Redesigning a minibinder against an arthropod PNT domain

The target is a PNT domain-containing protein from an arthropod. Its site is a largely helical surface, with hydrophobic side chains bordered by charged residues and loops.

Target sequence: MPAQVPPLTPGTNKKMTEALKASFASWEKEQIKLNIVKDPREWNETAVEHWLSWAIREFSLEGVKLQQFCMRGKDICAMGKEAFLARAPPFMGDILWEHLEILQKGVEYTDCYPP

Starting binder, 63 residues: MEEEEEESERERSISEILYALVREEMREMGGDDSGGDDDFEELIKEYVLEIIKQLLKEFRKEI

Predicted starting complex, target first:
Amino acid sequence: MPAQVPPLTPGTNKKMTEALKASFASWEKEQIKLNIVKDPREWNETAVEHWLSWAIREFSLEGVKLQQFCMRGKDICAMGKEAFLARAPPFMGDILWEHLEILQKGVEYTDCYPP
Amino acid sequence: MEEEEEESERERSISEILYALVREEMREMGGDDSGGDDDFEELIKEYVLEIIKQLLKEFRKEI
């Protein structure tokens, strides 16, 4: 296998999966601390700034600027993937979009299974 | 028994964790990398971003 294949060893893959789950827990702690609602479509501009600040730090998105997204969560979620990706550096927009999609799906799951 | 206050006090982001894992793997692959090479560091960062994207996509499929 070429060396450019993603780390697929069971131990490394497990660590990566655990790190991802911890990243979602980290965002959840941030949401509770800052009183940010779970549904991204309900975020005001300040909540969007908090999310982006967290994501830039968490995913090391060294090109994303908060000024690129001075809008409500509703507006971000409604603009479409193509328009969203155009506002961010390559690859970093994909990460943000995927994370945002997951949060939107998580709201539906949470509503179905309260505690 | 064990006082594992392995606590949730998180010290490293996912990007930091993955950077270390990828850097270790690339060092084993290359052996002796030219030290102080900004291109190498940037390559690792780009690879980490791709991994994060893939992990998120896989996670989305599971929910």

Every structure and outcome here is computed, not measured. Each trial makes replacements in the binder and is compared with the reference, the best design so far. Residues belong to the binder unless marked as the target's.

Arg60, in helix 3, forms a salt bridge with target Glu98 and touches target Glu101 and Ile102. What happens to binding with R60K? It is predicted to stay level. Lysine pairs with both glutamates and meets target Ile102 and Lys105, so either positive side chain seems to suit this acidic patch.

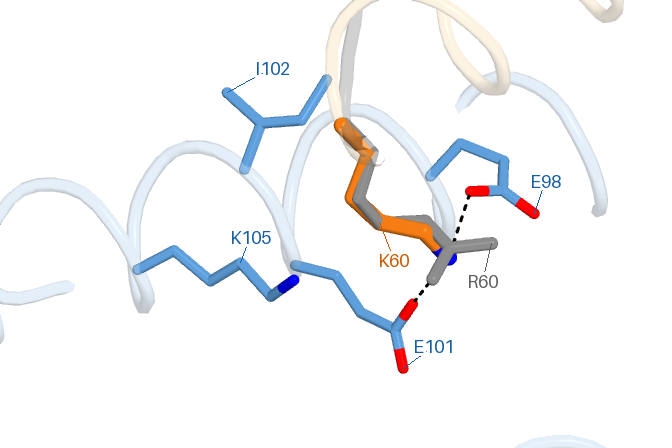
R60K beside target Glu98, Glu101, Ile102 and Lys105, with the old side chain gray, the new orange and target residues blue. Dashes in these pictures mark polar contacts in a single prediction; the text goes by what most predictions agree on, which may be fewer bonds.

Ile14 nestles among target Ala19, Leu20, Ser23, Glu58 and Phe59. Leu55 touches target Met16, and binder Phe59 covers target Leu20, Phe24 and Ile102. Is I14L/L55K/F59I positive, negative or null for affinity? Null, by prediction. Leu14 and Ile59 keep the same neighbours, which may explain it, while Lys55 retains target Met16 and hydrogen-bonds to target Asn13 and Thr17.

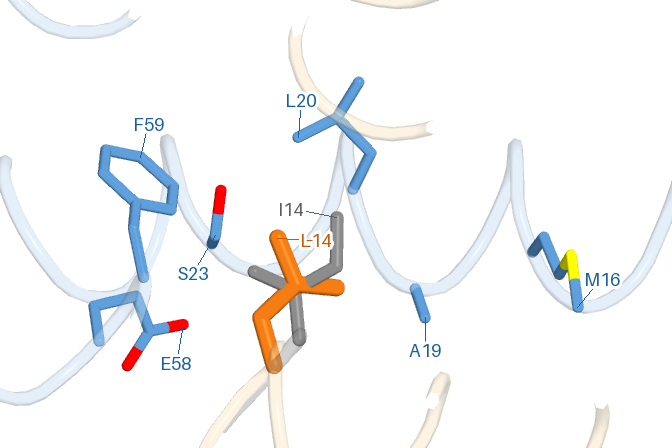
I14L among target Ala19, Leu20, Ser23, Glu58 and Phe59.

Ser15, in helix 2, hydrogen-bonds to the backbone of target Glu58 and touches target Phe59. Does S15A weaken binding? No, modelled binding looks unaffected. Alanine keeps the bond between the two backbones, suggesting the hydroxyl is dispensable.

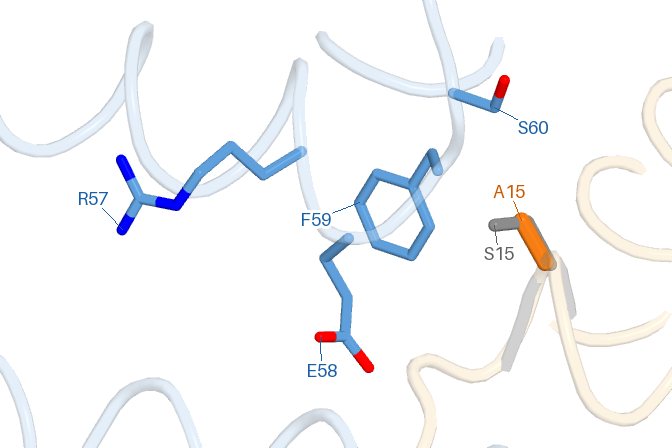
S15A beside target Glu58, Phe59 and Ser60.

Met1 and Glu5 make no lasting contact, while Lys57 in helix 3 rests on target Glu98. Does M1S/E5I/K57R bind better or worse? Better, by prediction, and it becomes the reference. Arg57 stays on target Glu98. Elsewhere, Leu21 gains target Thr12 and Glu25 gains target Leu8 and Thr9, while some polar contacts disappear. No single replacement can take the credit.

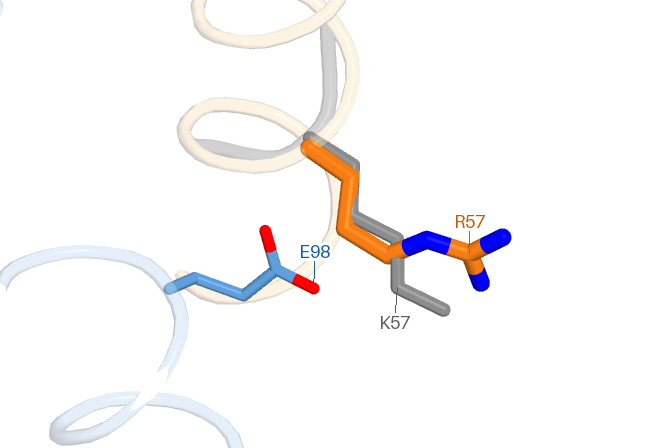
K57R beside target Glu98.

Leu55, in helix 3, lies against target Met16. Is L55F an upgrade? No, a predicted downgrade. The ring also reaches target Asn13, Thr17 and Leu20, but Ile17 loses target Ala19. Perhaps a rigid ring crowds a space that flexible lysine could adapt to.

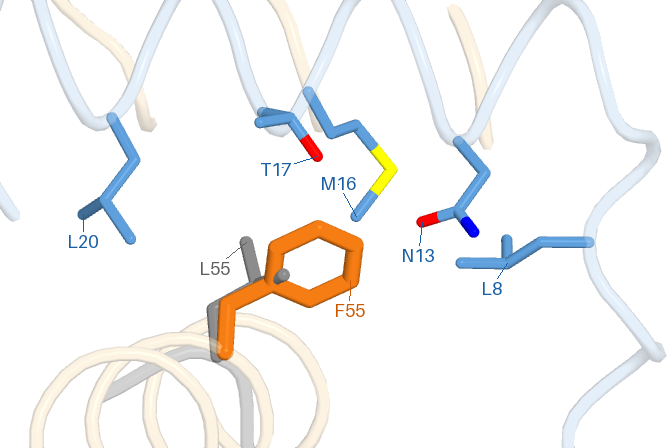
L55F among target Asn13, Met16, Thr17 and Leu20.

Ile51 touches target Met16, while Leu56 and binder Phe59 share target Leu20, Phe24 and Ile102. Does I51M/L56F/F59I compromise binding? Yes, computed binding suffers. Met51 keeps its partner, Phe56 adds target Phe59 and His99, and Ile59 trades target Leu20 for Lys21. Crowding at position 56 is plausible, since F59I is tolerated in another combination, but the cause is not isolated.

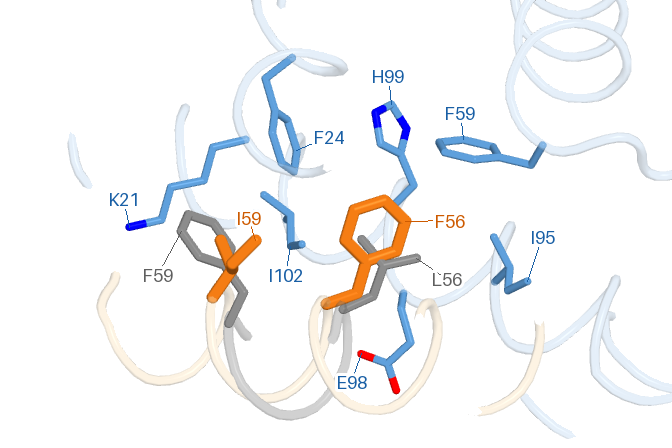
L56F and F59I near target Phe24, Ile95, His99 and Ile102.

Ser13 touches target Glu58, Glu25 hydrogen-bonds to target Thr9 and Thr12, and Leu56 sits among target Leu20, Phe24, Ile95 and Ile102. What happens with S13F/E25F/L56Q? Predicted binding deteriorates sharply, and the binder cannot be placed reliably. Burying a polar amide or removing Glu25's hydrogen bonds could each contribute.

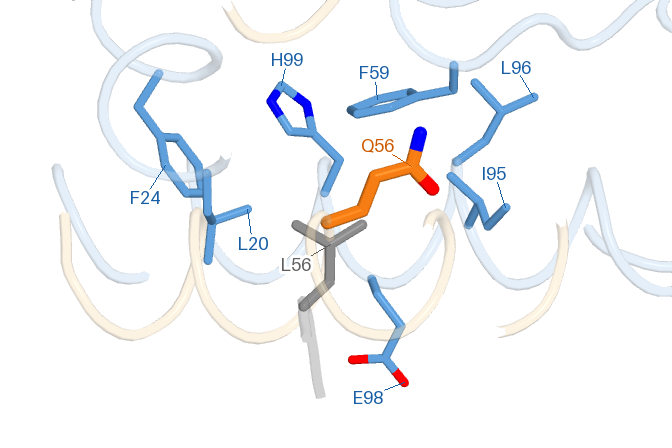
L56Q, laid onto the reference pose, among target Leu20, Phe24, Phe59 and Ile95.

Glu7 has no regular partner, Tyr47 grazes target Val5 and Pro6, Glu50 grazes target Phe91, and Leu55 meets target Met16. How would you rate E7V/Y47L/E50L/L55P for affinity? Strongly negative, by prediction, with no dependable arrangement of the complex. Proline lacks a backbone NH and may disrupt helix 3, although the other replacements could share the blame.

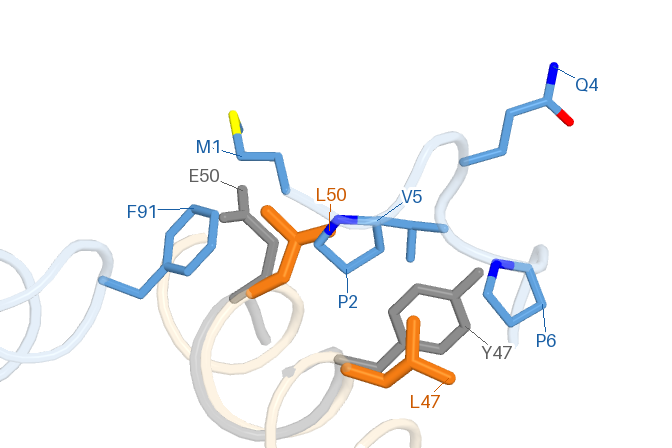
Y47L and E50L near target Val5, Pro6 and Phe91.

Glu62, late in helix 3, has no lasting contact with the target. Does E62N weaken binding? No, predicted binding looks unchanged. Asparagine finds no partner either, so this position probably matters little.

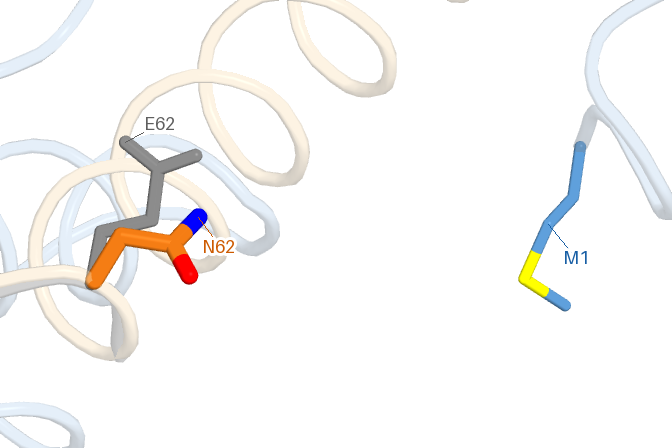
E62N with target Met1.

Ile14 lies against target Ala19, Leu20 and Phe59, Lys53 against target Asp94, and binder Arg57 against target Glu98. Would I14S/K53R/R57I bind better or worse than the reference? Worse; computed binding drops. Arg53 and Ile57 keep their partners, but Ser14 exchanges packing for hydrogen bonds to target Ala19, Ser23 and Glu58. Such bonds compete with water and may not repay the lost hydrophobic burial, though I14S is not tested alone.

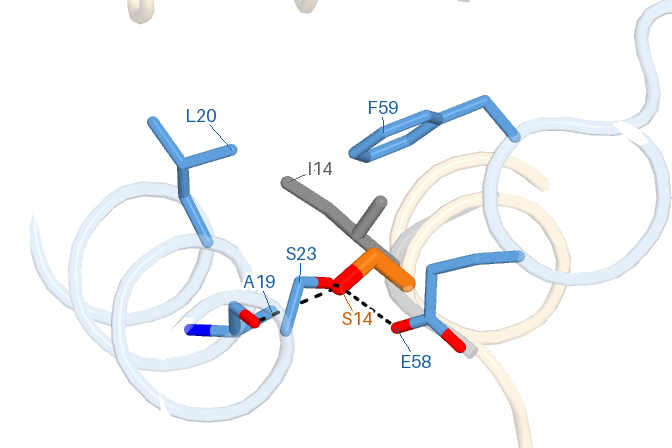
I14S among target Ala19, Leu20, Ser23, Glu58 and Phe59.

Arg12 sits in the loop before helix 2, without a consistent partner. Is R12Y an upgrade? No, more of a predicted sidegrade. Tyrosine also fails to settle on the target, which probably explains the indifference.

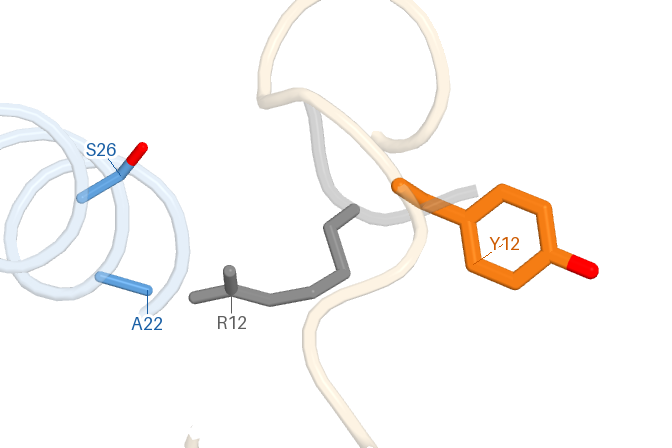
R12Y with target Ala22 and Ser26.

Take that free Arg12 again, with Ile14 in its hydrophobic pocket and binder Arg57 on target Glu98. Does R12F/I14V/R57Y compromise binding? No, modelled binding is intact. Phe12 stays free, Tyr57 keeps target Glu98, and Val14 loses only target Ala19. A smaller side chain seems acceptable at position 14 if it remains hydrophobic.

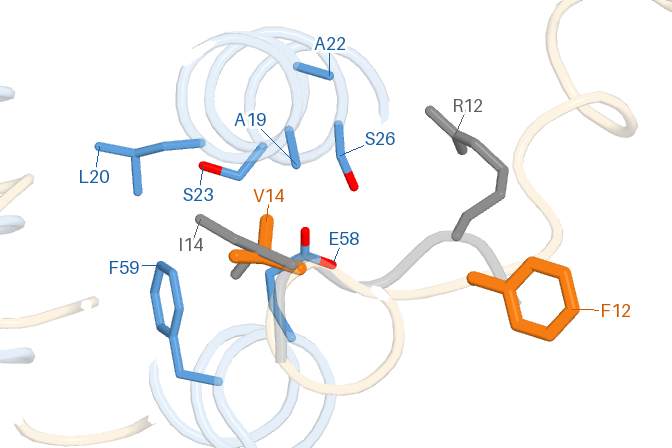
I14V and R12F near target Ala19, Leu20, Ser23 and Phe59.

Ser15 holds the backbone of target Glu58 through both its hydroxyl and its own backbone. What does S15N do to binding? It is expected to stay level. The new side chain bonds to the backbone of target Phe59 instead. As with alanine, the link between backbones survives and may be what counts.

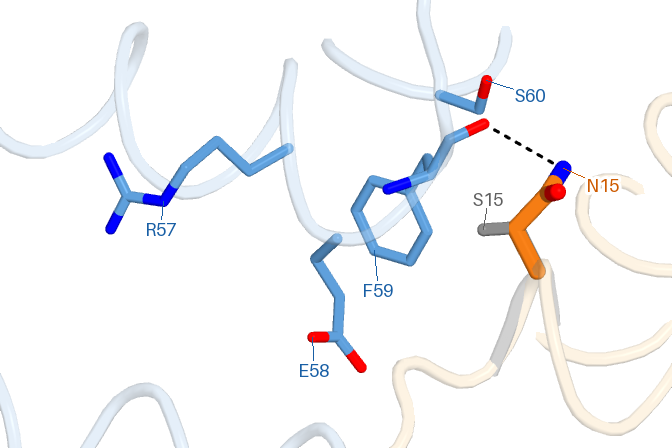
S15N beside target Glu58, Phe59 and Ser60.

Leu21 touches target Thr12 and Lys15, Leu55 target Met16, and the terminal Ile63 target Ile102 and Lys105. Is L21F/L55I/I63V positive, negative or null? Strongly negative for predicted affinity. Phe21 loses target Thr12 and Val63 loses target Ile102, while Ile55 adds target Thr17 and Leu20. Ile14 and Ser15 each lose a hydrogen bond to target Glu58, hinting that the combination unseats helix 2.

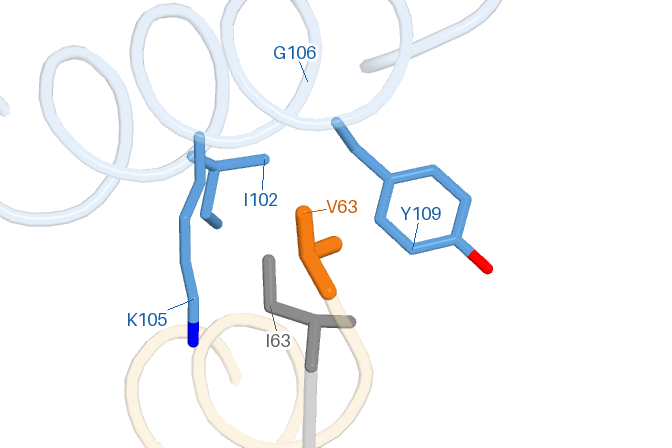
I63V near target Ile102, Lys105 and Tyr109.

Consider Ile63 alone, resting on target Ile102 and Lys105. Does I63Q weaken binding? No, it strengthens predicted binding and becomes the reference. Gln63 keeps both contacts, hydrogen-bonds to the backbone of target Ile102, and bonds through its own backbone to target Tyr109. Glutamine seems long enough to pack while offering a polar tip to the target helix.

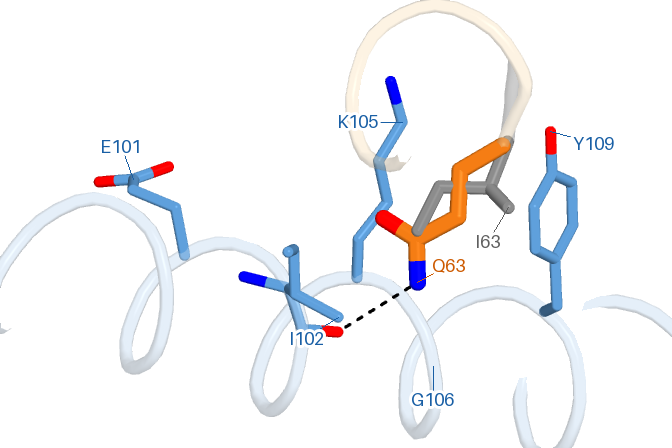
I63Q near target Ile102, Lys105 and Tyr109.

Along helix 3, Asp39 has no regular partner, Tyr47 and Glu50 only brush target Met1 and Phe91 respectively, and Arg60 pairs with target Glu98. Does D39A/Y47M/E50I/R60K bind better or worse? Better; computed binding improves, and this becomes the reference. Met47 settles on target Val5 and Pro6, Ile50 covers target Phe91, and Lys60 bridges target Glu98 and Glu101, while Ala39 stays free. Since R60K alone is neutral in the starting design, the added hydrophobic packing is a plausible but unproven cause.

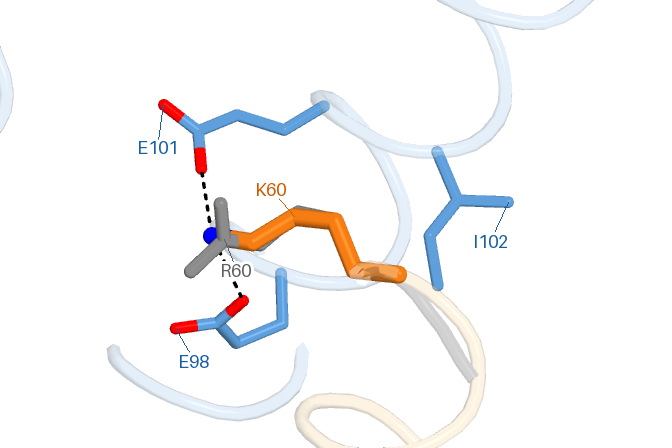
R60K beside target Glu98, Glu101 and Ile102.

Ser8 makes no lasting contact, Ser13 touches target Glu58, and Ile52 lies on target Phe59 and Ile95. Is S8E/S13T/I52Q an upgrade? No, a predicted sidegrade. Glu8 skims target Lys29 and Thr13 keeps its partner. Gln52 preserves the packing and bonds to the backbone of target Phe59, perhaps offsetting the cost of burying an amide.

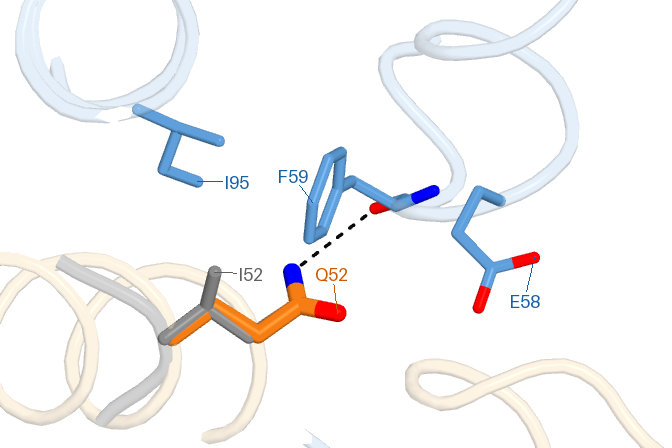
I52Q among target Glu58, Phe59 and Ile95.

The best design carries M1S/E5I/D39A/Y47M/E50I/K57R/R60K/I63Q and is predicted to bind far better than the start.

Final sequence: SEEEIEESERERSISEILYALVREEMREMGGDDSGGDDAFEELIKEMVLIIIKQLLREFKKEQ

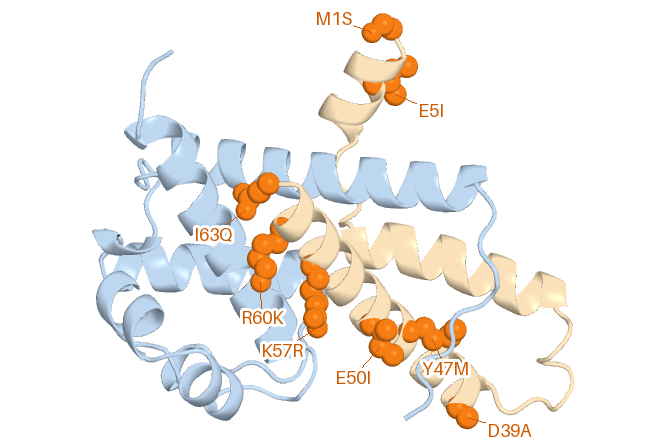
The final complex, with the target pale blue, the binder pale orange and side chains that differ from the start as orange spheres.

What, then, does this target want? The predictions favor a hydrophobic centre: an aliphatic residue at position 14, leucines at 55 and 56, and phenylalanine or possibly isoleucine at 59, together covering target Met16, Leu20, Phe24, Phe59, Ile95 and Ile102. Position 15 supplies a backbone hydrogen bond to target Glu58 and accepts serine, alanine or asparagine.

Around that centre, they favor glutamine at 63, the only gain traced to one replacement, and accept either arginine or lysine at 60 opposite the target's glutamates. Methionine at 47 and isoleucine at 50 appear useful, though only tested in combination. They argue against phenylalanine at 55 and, less certainly, against proline in helix 3, serine at 14, an aromatic or polar residue at 56, and a ring at 21 or 25. Touching more of the target does not by itself improve predicted binding.